Mutating an antibody against a Bacillaceae post-transcriptional regulator

The target was a post-transcriptional regulator from Bacillaceae: MEKQHPYQRYFIKVKPVLRNKVEELRLLGLGDVNENEVWECLVTKKWKKPDVDIHIHEIVQDILTLSNSQYMTYKTIEAYKAPNLFKELSSEDLNQLLKD

The starting binder was an antibody Fv, with its heavy chain (HC) and light chain (LC) each numbered sequentially: VH: QVQLVQSGAEVKKPGASVKVSCKGSGYTFTNYAMHWVRQAPGQRLEWIGEIFPSYGLAKYNQKFKGRVTLTVDISASTAYMELSSLRSEDTAVYYCARDLNLFHIAFGIWGQGTLVTVSS VL: DVVMTQSPLSLPVTPGEPASISCRSSQSLLFFDENSDLNWYLQKPGQSPQLLIYGVSNRASGVPDRFSGSGSGTDFTLKISRVEAEDVGVYYCMQTLETPPTFGQGTKVEIK

Folding the sequences together gives this model.
Amino acid sequence: MEKQHPYQRYFIKVKPVLRNKVEELRLLGLGDVNENEVWECLVTKKWKKPDVDIHIHEIVQDILTLSNSQYMTYKTIEAYKAPNLFKELSSEDLNQLLKD
Amino acid sequence: QVQLVQSGAEVKKPGASVKVSCKGSGYTFTNYAMHWVRQAPGQRLEWIGEIFPSYGLAKYNQKFKGRVTLTVDISASTAYMELSSLRSEDTAVYYCARDLNLFHIAFGIWGQGTLVTVSS
Amino acid sequence: DVVMTQSPLSLPVTPGEPASISCRSSQSLLFFDENSDLNWYLQKPGQSPQLLIYGVSNRASGVPDRFSGSGSGTDFTLKISRVEAEDVGVYYCMQTLETPPTFGQGTKVEIK
Repeated sequence: MEKQHPYQRYFIKVKPVLRNKVEELRLLGLGDVNENEVWECLVTKKWKKPDVDIHIHEIVQDILTLSNSQYMTYKTIEAYKAPNLFKELSSEDLNQLLKD
Repeated sequence: QVQLVQSGAEVKKPGASVKVSCKGSGYTFTNYAMHWVRQAPGQRLEWIGEIFPSYGLAKYNQKFKGRVTLTVDISASTAYMELSSLRSEDTAVYYCARDLNLFHIAFGIWGQGTLVTVSS
Repeated sequence: DVVMTQSPLSLPVTPGEPASISCRSSQSLLFFDENSDLNWYLQKPGQSPQLLIYGVSNRASGVPDRFSGSGSGTDFTLKISRVEAEDVGVYYCMQTLETPPTFGQGTKVEIK
């Protein structure tokens, strides 16, 4: 069970950075992308071995430096597998995602 | 119901170790970090550390570095806190607590507490 | 470590009256010009702490709307619009921006 990644507690705080990355990817022609998918890419590919002493600014840097090609490689592989991290949320966790 | 049930009170001598258990029920144990917090008589609450059960990854308050070990038994849905080299100032109620949700460090669920008394 | 300082430490109140508890942090809790890392707990006599407010102003499920939180930067406030007998206990603020998370000293609210 890989339900809680140690960085998940930072998701809401860095959501504005994720939104900016999504805008960047959409400008490059990746119109079917959202913040959750960018996050899942990072969790799956960059943060397989989380650092318990991570600083939130390092998370921000990892989001900002995710390249178009890295994301596209991930999406190509993802087409062959695996459920979305956010699909099996409790009602409390889902409510947090739905807040504006 | 989401519930955290802790082991019973302990009386220990200085220099001994204590291991407090915390059994989670009513939720998927591996989905949430488990925190440990203590409260000495008349003192403020003090965070000891946390463990992410699915990663076995623990983070400690530096104040307790070298004396505390956090572990889990996933098959039993149980977290453990072991504190070694006990001193009289370690006399406190020890709580386990779970985050309210995946997105905040906010202790929404607490165990009932375990009194640990350290006396000669 | 971030030091959290509460005032008052003791707050005798009359039922039906408002109450206000202050919490000050030794450093700003702002992140990207947003406050998100300040919680309030109540510990009733003989009980475990319970979460009242998270993220400065969000009430936890089941917490009455007479409780509200506000603040920014280093200064935070918990208000009880009309104190009830069941509200007695010790109130704690906690910051979660920096590791370790740290609590205030507590404010004991009691009926006079």

All structures here were generated by computer, and the effects on binding were predicted from them rather than measured.

Round 1 tried HC Lys59Asp, which was predicted to impair binding. In CDR-H2, the lysine had rested against the target's Val52 and hydrogen-bonded to its backbone. The variant could not be placed reliably, but aspartate is shorter and cannot donate that bond, which may explain the loss. The starting design remained the parent sequence.

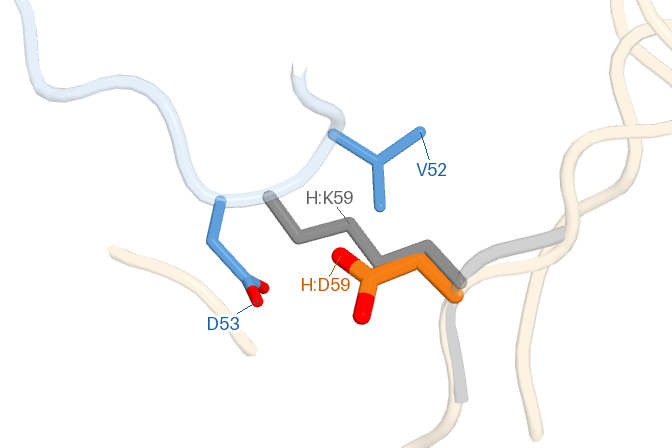
HC Lys59Asp near target Val52 and Asp53, with the old side chain in gray, the new one in orange and target residues in blue. Each close-up shows one of several predicted models, with close polar atoms joined by dashes; the text follows the consensus of the predictions, so the two can differ.

Round 2 combined HC Thr30Ala, Phe52Asn and Leu57Val, and predicted binding suffered. HC Phe52 had lain against the target's Gln4, Pro6 and Arg9, and HC Leu57 against Pro6 and Val52, while HC Thr30 only grazed the target. No dependable pose emerged. Shrinking both hydrophobic side chains around target Pro6 was a plausible cause, though no mutation was tested separately.

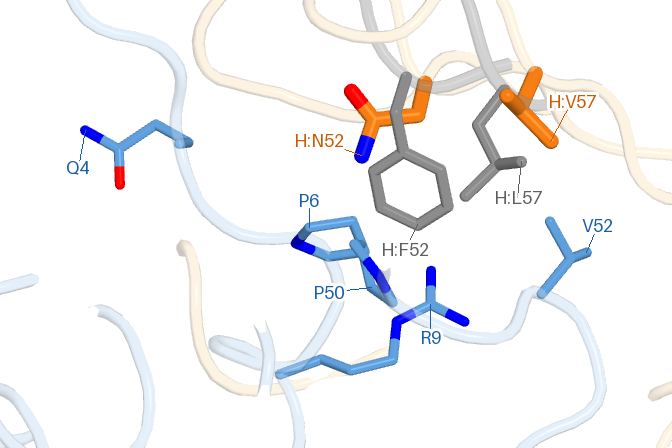
HC Phe52Asn and Leu57Val with target Gln4, Pro6, Arg9, Pro50 and Val52.

In round 3, HC Asn31Asp, HC His104Arg and LC Phe32Ser were together predicted to improve binding. In CDR-H3, Arg104 kept the histidine's contact with target Gln96 and added a hydrogen bond to it. In CDR-H1, Asp31 stayed against target Lys3, where a negative charge could help, although no salt bridge appeared. LC Ser32 gave up the phenylalanine's contacts with target Val17 and Val60, so these seemed dispensable. All three mutations entered the parent sequence.

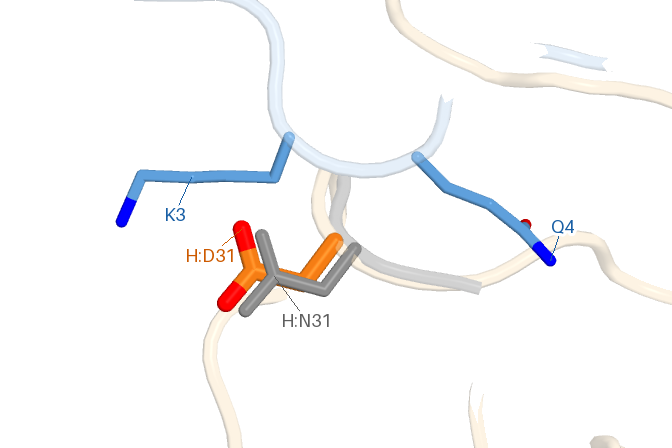
HC Asn31Asp beside target Lys3 and Gln4.

Round 4 brought HC Ser54Gly, Phe103Ser and Ile105Gly, which left predicted binding about the same. HC Phe103 had nestled among the target's Gln8, Phe11, Ile12, Asp93, Gln96 and Leu97, whereas serine only brushed Gln4. HC position 105 lost its contact with target Arg9, and HC position 54 traded a hydrogen bond to target Glu2 for a backbone bond to Lys3.

The antibody also shifted, breaking the salt bridge from HC Asp99 to target Arg9 and pairing the backbones of HC Asp31 and target Gln4. Gains may have offset losses, and the parent sequence was kept.

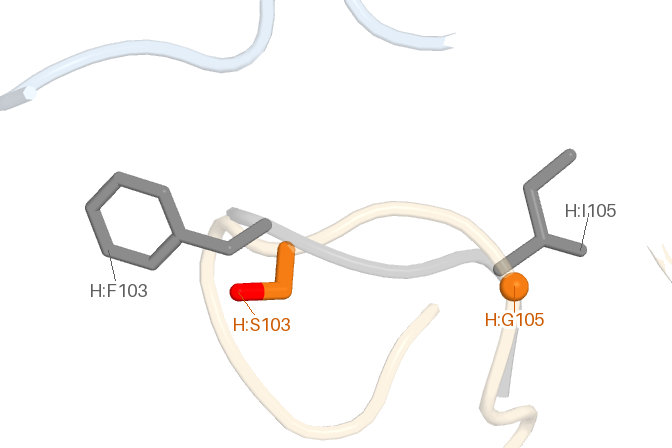
HC Phe103Ser and Ile105Gly, with the old binder laid onto the new pose and no target residue close enough to draw.

HC Tyr55Asp, in round 5, was predicted to impair binding severely. This CDR-H2 tyrosine had sat against the target's His5, Pro6 and Pro50, and without it the model found no convincing arrangement. Aromatic rings pack well against proline and histidine, so a small, charged side chain was probably a poor match for the patch.

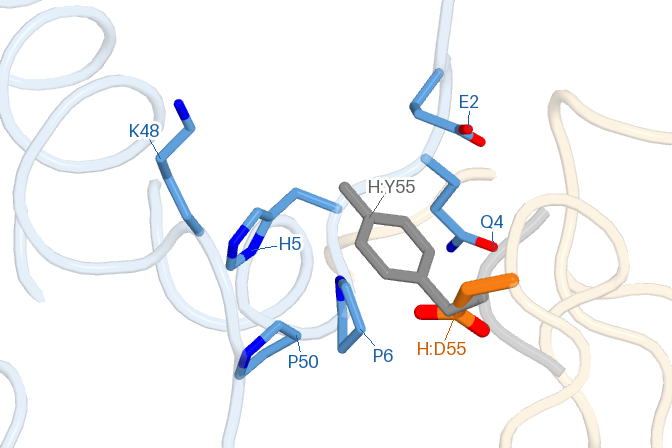
HC Tyr55Asp laid onto the earlier pose, near target residues including His5, Pro6 and Pro50.

Round 6 tested HC Tyr32Leu, Phe103Ser and Phe107Leu, a set predicted to impair binding. HC Tyr32 had hydrogen-bonded to target Asp93, which a leucine side chain cannot do. HC Ser103 only skimmed target Gln8 and Arg9 in place of the ring's broad contacts, and HC position 107 had no stable contact either way. HC Lys59 also lost its bond to target Val52. New backbone bonds to target Gln4 apparently did not compensate.

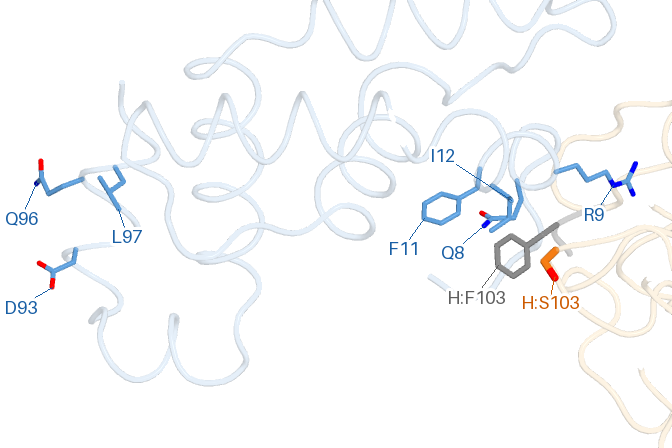
HC Phe103Ser with target Gln8, Arg9, Phe11, Ile12, Asp93, Gln96 and Leu97.

Round 7's HC Ala58Ser made little difference to predicted binding and was not kept. Both small residues sat at the fringe of the interface, scarcely reaching target Val52. A salt bridge appeared between HC Asp31 and target Lys87, without evident benefit.

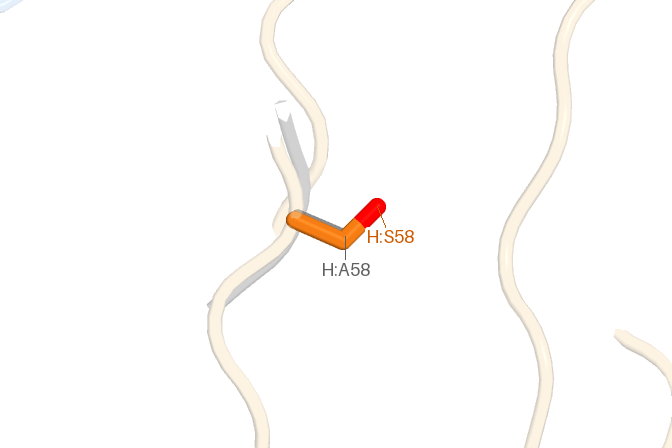
HC Ala58Ser, with no target residue near enough to be shown.

Round 8 introduced HC Tyr55His, Leu102Tyr and Phe103Leu, and predicted binding fell sharply. HC Leu102 had touched target Gln4 and Asp93, with a backbone hydrogen bond to the latter. The mutations added bulk there while shrinking two well-packed aromatic residues. With no trustworthy pose the cause stayed uncertain, although round 5 made the loss of HC Tyr55 a suspect.

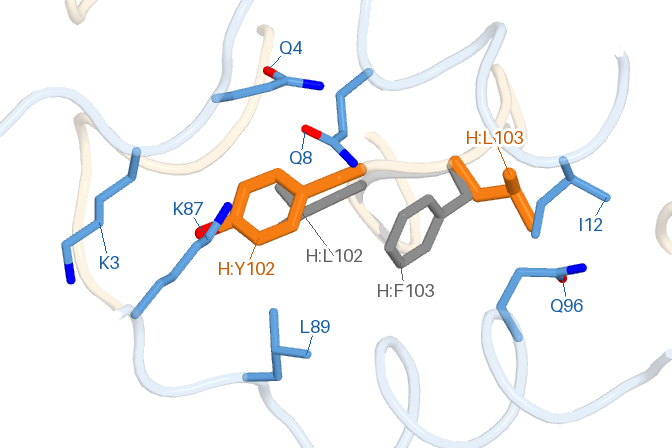
HC Phe103Leu and Leu102Tyr laid onto the earlier pose, near target residues including Gln4, Gln8, Ile12 and Gln96.

HC Tyr32Gln, HC Ala58Trp and LC Ser36Trp followed in round 9 and were predicted to impair binding. LC Trp36 reached target Ile12, but HC Trp58 remained peripheral, and HC Gln32 lost the tyrosine's bond to target Asp93. The pose moved, taking HC Phe52 and Asp99 off target Arg9. As in round 6, replacing HC Tyr32 accompanied a decline, though neither round isolated it.

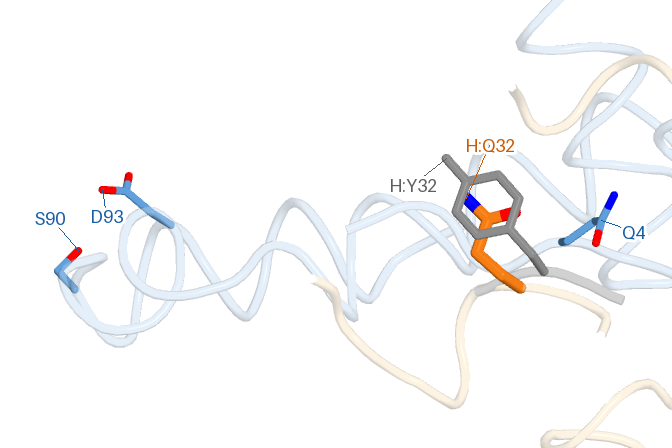
HC Tyr32Gln with target Gln4, Ser90 and Asp93.

Predicted binding was essentially unchanged in round 10 by HC Asp31Asn, HC Leu102Pro and LC Leu97Phe. HC position 31 moved from target Lys3 to Glu2. HC Pro102 gave up target Asp93 but touched Met1 and Gln4, bonding to the latter through its backbone. LC position 97 still hardly met target Lys13. This looked like an even exchange, and the parent sequence stood.

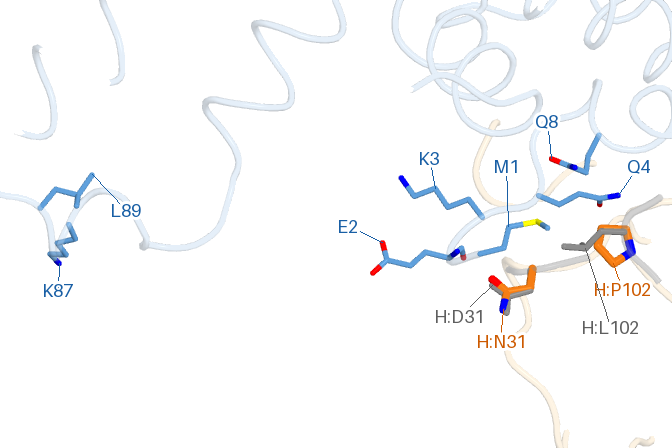
HC Leu102Pro and Asp31Asn near target residues including Met1, Glu2, Lys3 and Gln4.

Round 11 made the single mutation HC Ile105Lys, which was predicted to impair binding greatly. The isoleucine had leaned on target Arg9, and the variant had no reliable pose. Since glycine had been tolerated here among the mutations of round 4, placing a positive charge beside the arginine seemed a likelier problem than lost packing alone.

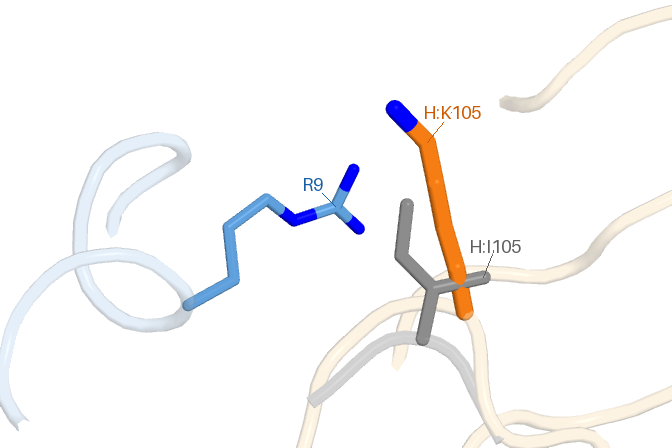
HC Ile105Lys laid onto the earlier pose beside target Arg9.

In round 12, HC Asn101Tyr, LC Ser36Asp and LC Asp37Met also caused a large drop in predicted binding. HC Asn101 had contacted target Glu92 and Asp93 and hydrogen-bonded to Gln96. LC Asp37 had formed a salt bridge with target Lys13, which LC Ser36 only brushed. The model could not settle on a complex. Losing the salt bridge or crowding CDR-H3 with a ring could each have contributed.

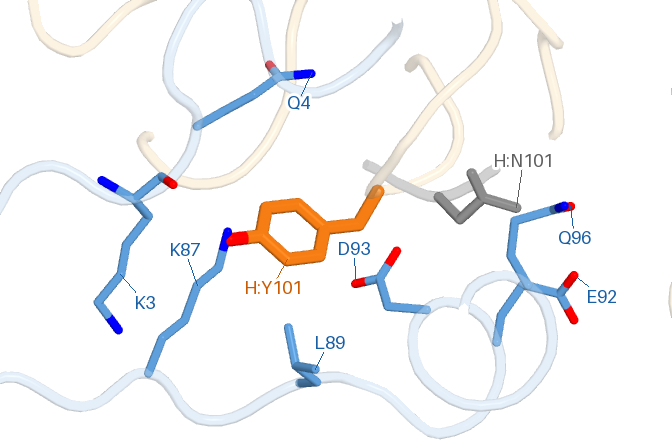
HC Asn101Tyr laid onto the earlier pose, near target residues including Glu92, Asp93 and Gln96.

Round 13 combined HC Phe52Ile, HC Lys59Val and LC Phe31Trp, which were predicted to impair binding strongly. The HC mutations removed the ring beside target Pro6 and the hydrogen bond to target Val52, echoing rounds 2 and 1. The LC mutation enlarged a ring that had fitted against target Lys13 and Ile56. No credible pose was available to help separate these effects.

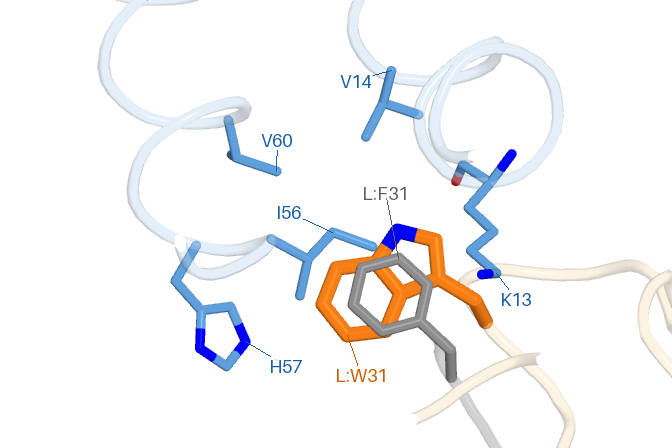
LC Phe31Trp with target Lys13, Val14, Ile56, His57 and Val60.

LC Ser36Gly, in round 14, was neutral for predicted binding and was not carried forward. This CDR-L1 serine had made only glancing contact with target Lys13, and glycine made no lasting contact, so there was probably little to lose.

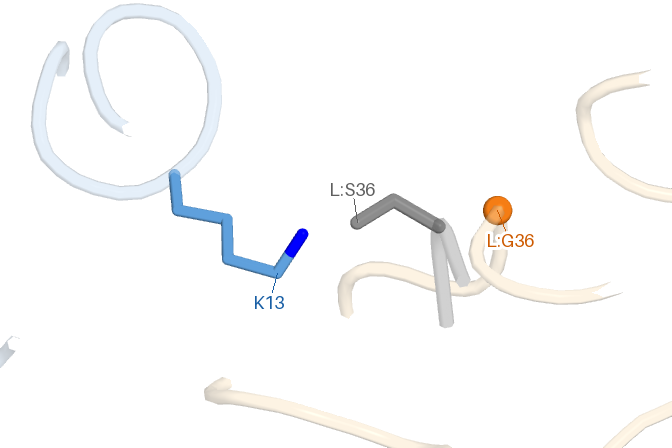
LC Ser36Gly near target Lys13.

Round 15 tested HC Phe103Ser alone, and it was predicted to improve binding. Of the ring's many partners, serine kept only target Phe11, and the antibody shifted. HC Asp31 gained contact with target Glu2 and a backbone-to-backbone hydrogen bond with Gln4, while HC Phe52 moved from target Arg9 to His5. The HC Asp99 salt bridge to target Arg9 and the HC Lys59 bond to target Val52 were lost.

The smaller residue may have allowed a better fit along the target's N-terminal loop, though the contacts alone did not explain the gain. The same mutation had brought no net benefit in rounds 4 and 6, suggesting that its companions there were costly. It joined the parent sequence.

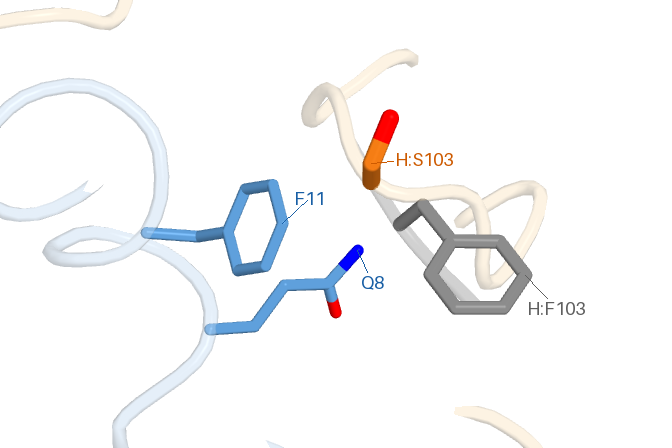
HC Phe103Ser near target Gln8 and Phe11, with the old binder laid onto the new pose.

In round 16, LC Phe31Leu improved predicted binding and was adopted. In the shifted pose, the phenylalanine had lain against target Ile12 and Lys13. Leucine preserved both contacts, and nearby LC Glu34 gained one with Ile12. A smaller hydrophobic residue perhaps let CDR-L1 settle more comfortably against this helix.

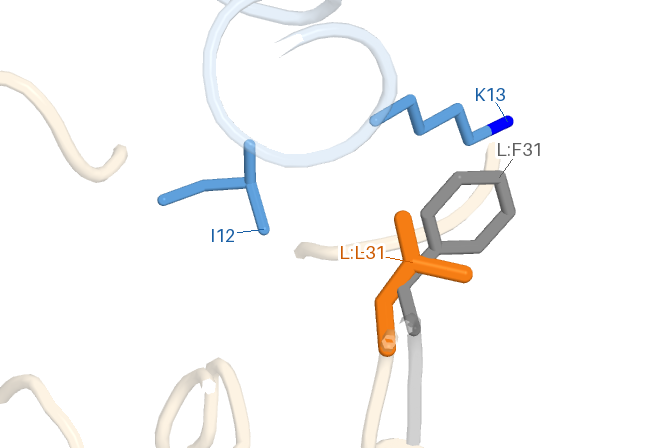
LC Phe31Leu beside target Ile12 and Lys13.

Round 17 introduced HC Leu102Thr, HC Ser103Asp and LC Leu97Ile, together predicted to improve binding. HC Ser103 had by now been only loosely touching the target, whereas aspartate hydrogen-bonded to target Gln8 and rested against Ile12. HC position 102 lost its backbone bond to that glutamine, LC position 97 drew back from target Lys13, and LC Glu34 lost both its contact with target Ile12 and a salt bridge to Lys15. HC Asp103 offered the most visible gain, but its share was not isolated. All three passed into the parent sequence.

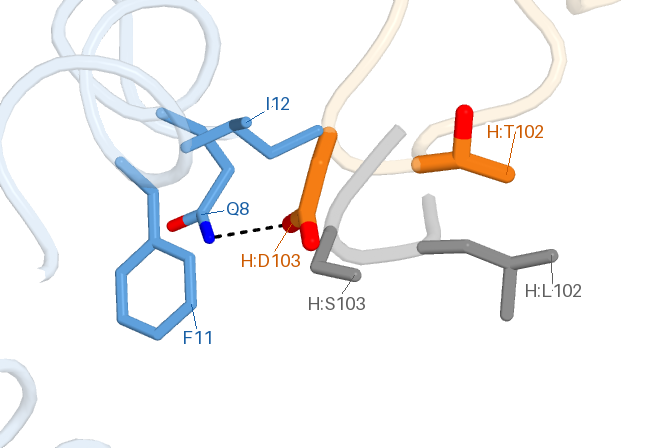
HC Ser103Asp and Leu102Thr with target Gln8, Phe11 and Ile12.

Round 18 tried HC Tyr55Trp, Asn101Asp and Ile105Pro, which were predicted to impair binding heavily. HC Tyr55 had still covered target His5, Pro6 and Pro50, HC Asn101 had met target Met1 and Gln4, and HC Ile105 had touched target Arg9. The variant could not be positioned with confidence. An oversized ring, a new charge or a proline constraining CDR-H3 could each have been responsible.

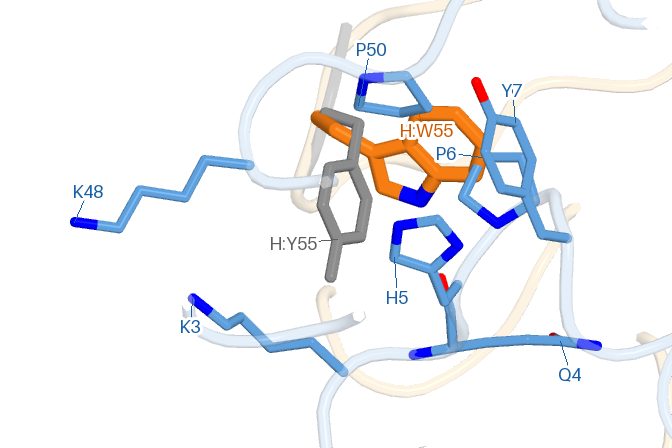
HC Tyr55Trp laid onto the earlier pose, near target residues including His5, Pro6 and Pro50.

The best design overall came from round 17: VH: QVQLVQSGAEVKKPGASVKVSCKGSGYTFTDYAMHWVRQAPGQRLEWIGEIFPSYGLAKYNQKFKGRVTLTVDISASTAYMELSSLRSEDTAVYYCARDLNTDRIAFGIWGQGTLVTVSS VL: DVVMTQSPLSLPVTPGEPASISCRSSQSLLLSDENSDLNWYLQKPGQSPQLLIYGVSNRASGVPDRFSGSGSGTDFTLKISRVEAEDVGVYYCMQTIETPPTFGQGTKVEIK

It carried HC Asn31Asp, Leu102Thr, Phe103Asp and His104Arg, with LC Phe31Leu, Phe32Ser and Leu97Ile. Its interface was modelled with confidence, and its predicted binding was far better than that of the starting antibody.

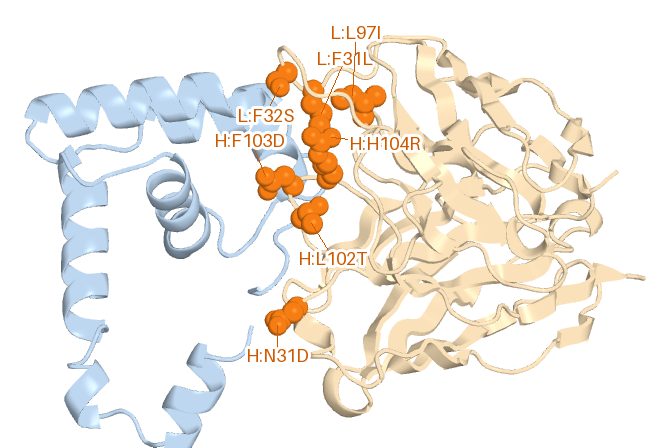
The whole final complex, with the target in pale blue, the binder in pale orange and side chains that differ from the start as orange spheres.

The predictions favored a binder that gripped the target's N-terminal loop and the helix after it. Hydrophobic CDR-H2 residues, HC Phe52, Tyr55 and Leu57, surrounded target Pro6 and between them reached His5, Pro50 and Val52. Target Gln4 took hydrogen bonds from HC Asp99 and the backbones of HC Asp31 and Ala33, with HC Asn101 alongside. Target Arg9 was met by an acid at HC Glu50 and an uncharged side chain at HC Ile105. Along target Gln8, Ile12 and Lys13, the preference was for a small polar or acidic residue at HC position 103 and leucine at LC position 31, with HC Arg104 also against Ile12.

The predictions argued against a positive charge at HC position 105, an acid at HC position 59 in the starting pose, and replacing HC Tyr55 or, less certainly, HC Phe52 and Tyr32. They did not reward bulk for its own sake: the aromatic rings around target Pro6 appeared worth keeping, while those at HC position 103 and LC position 31 were better exchanged for smaller side chains.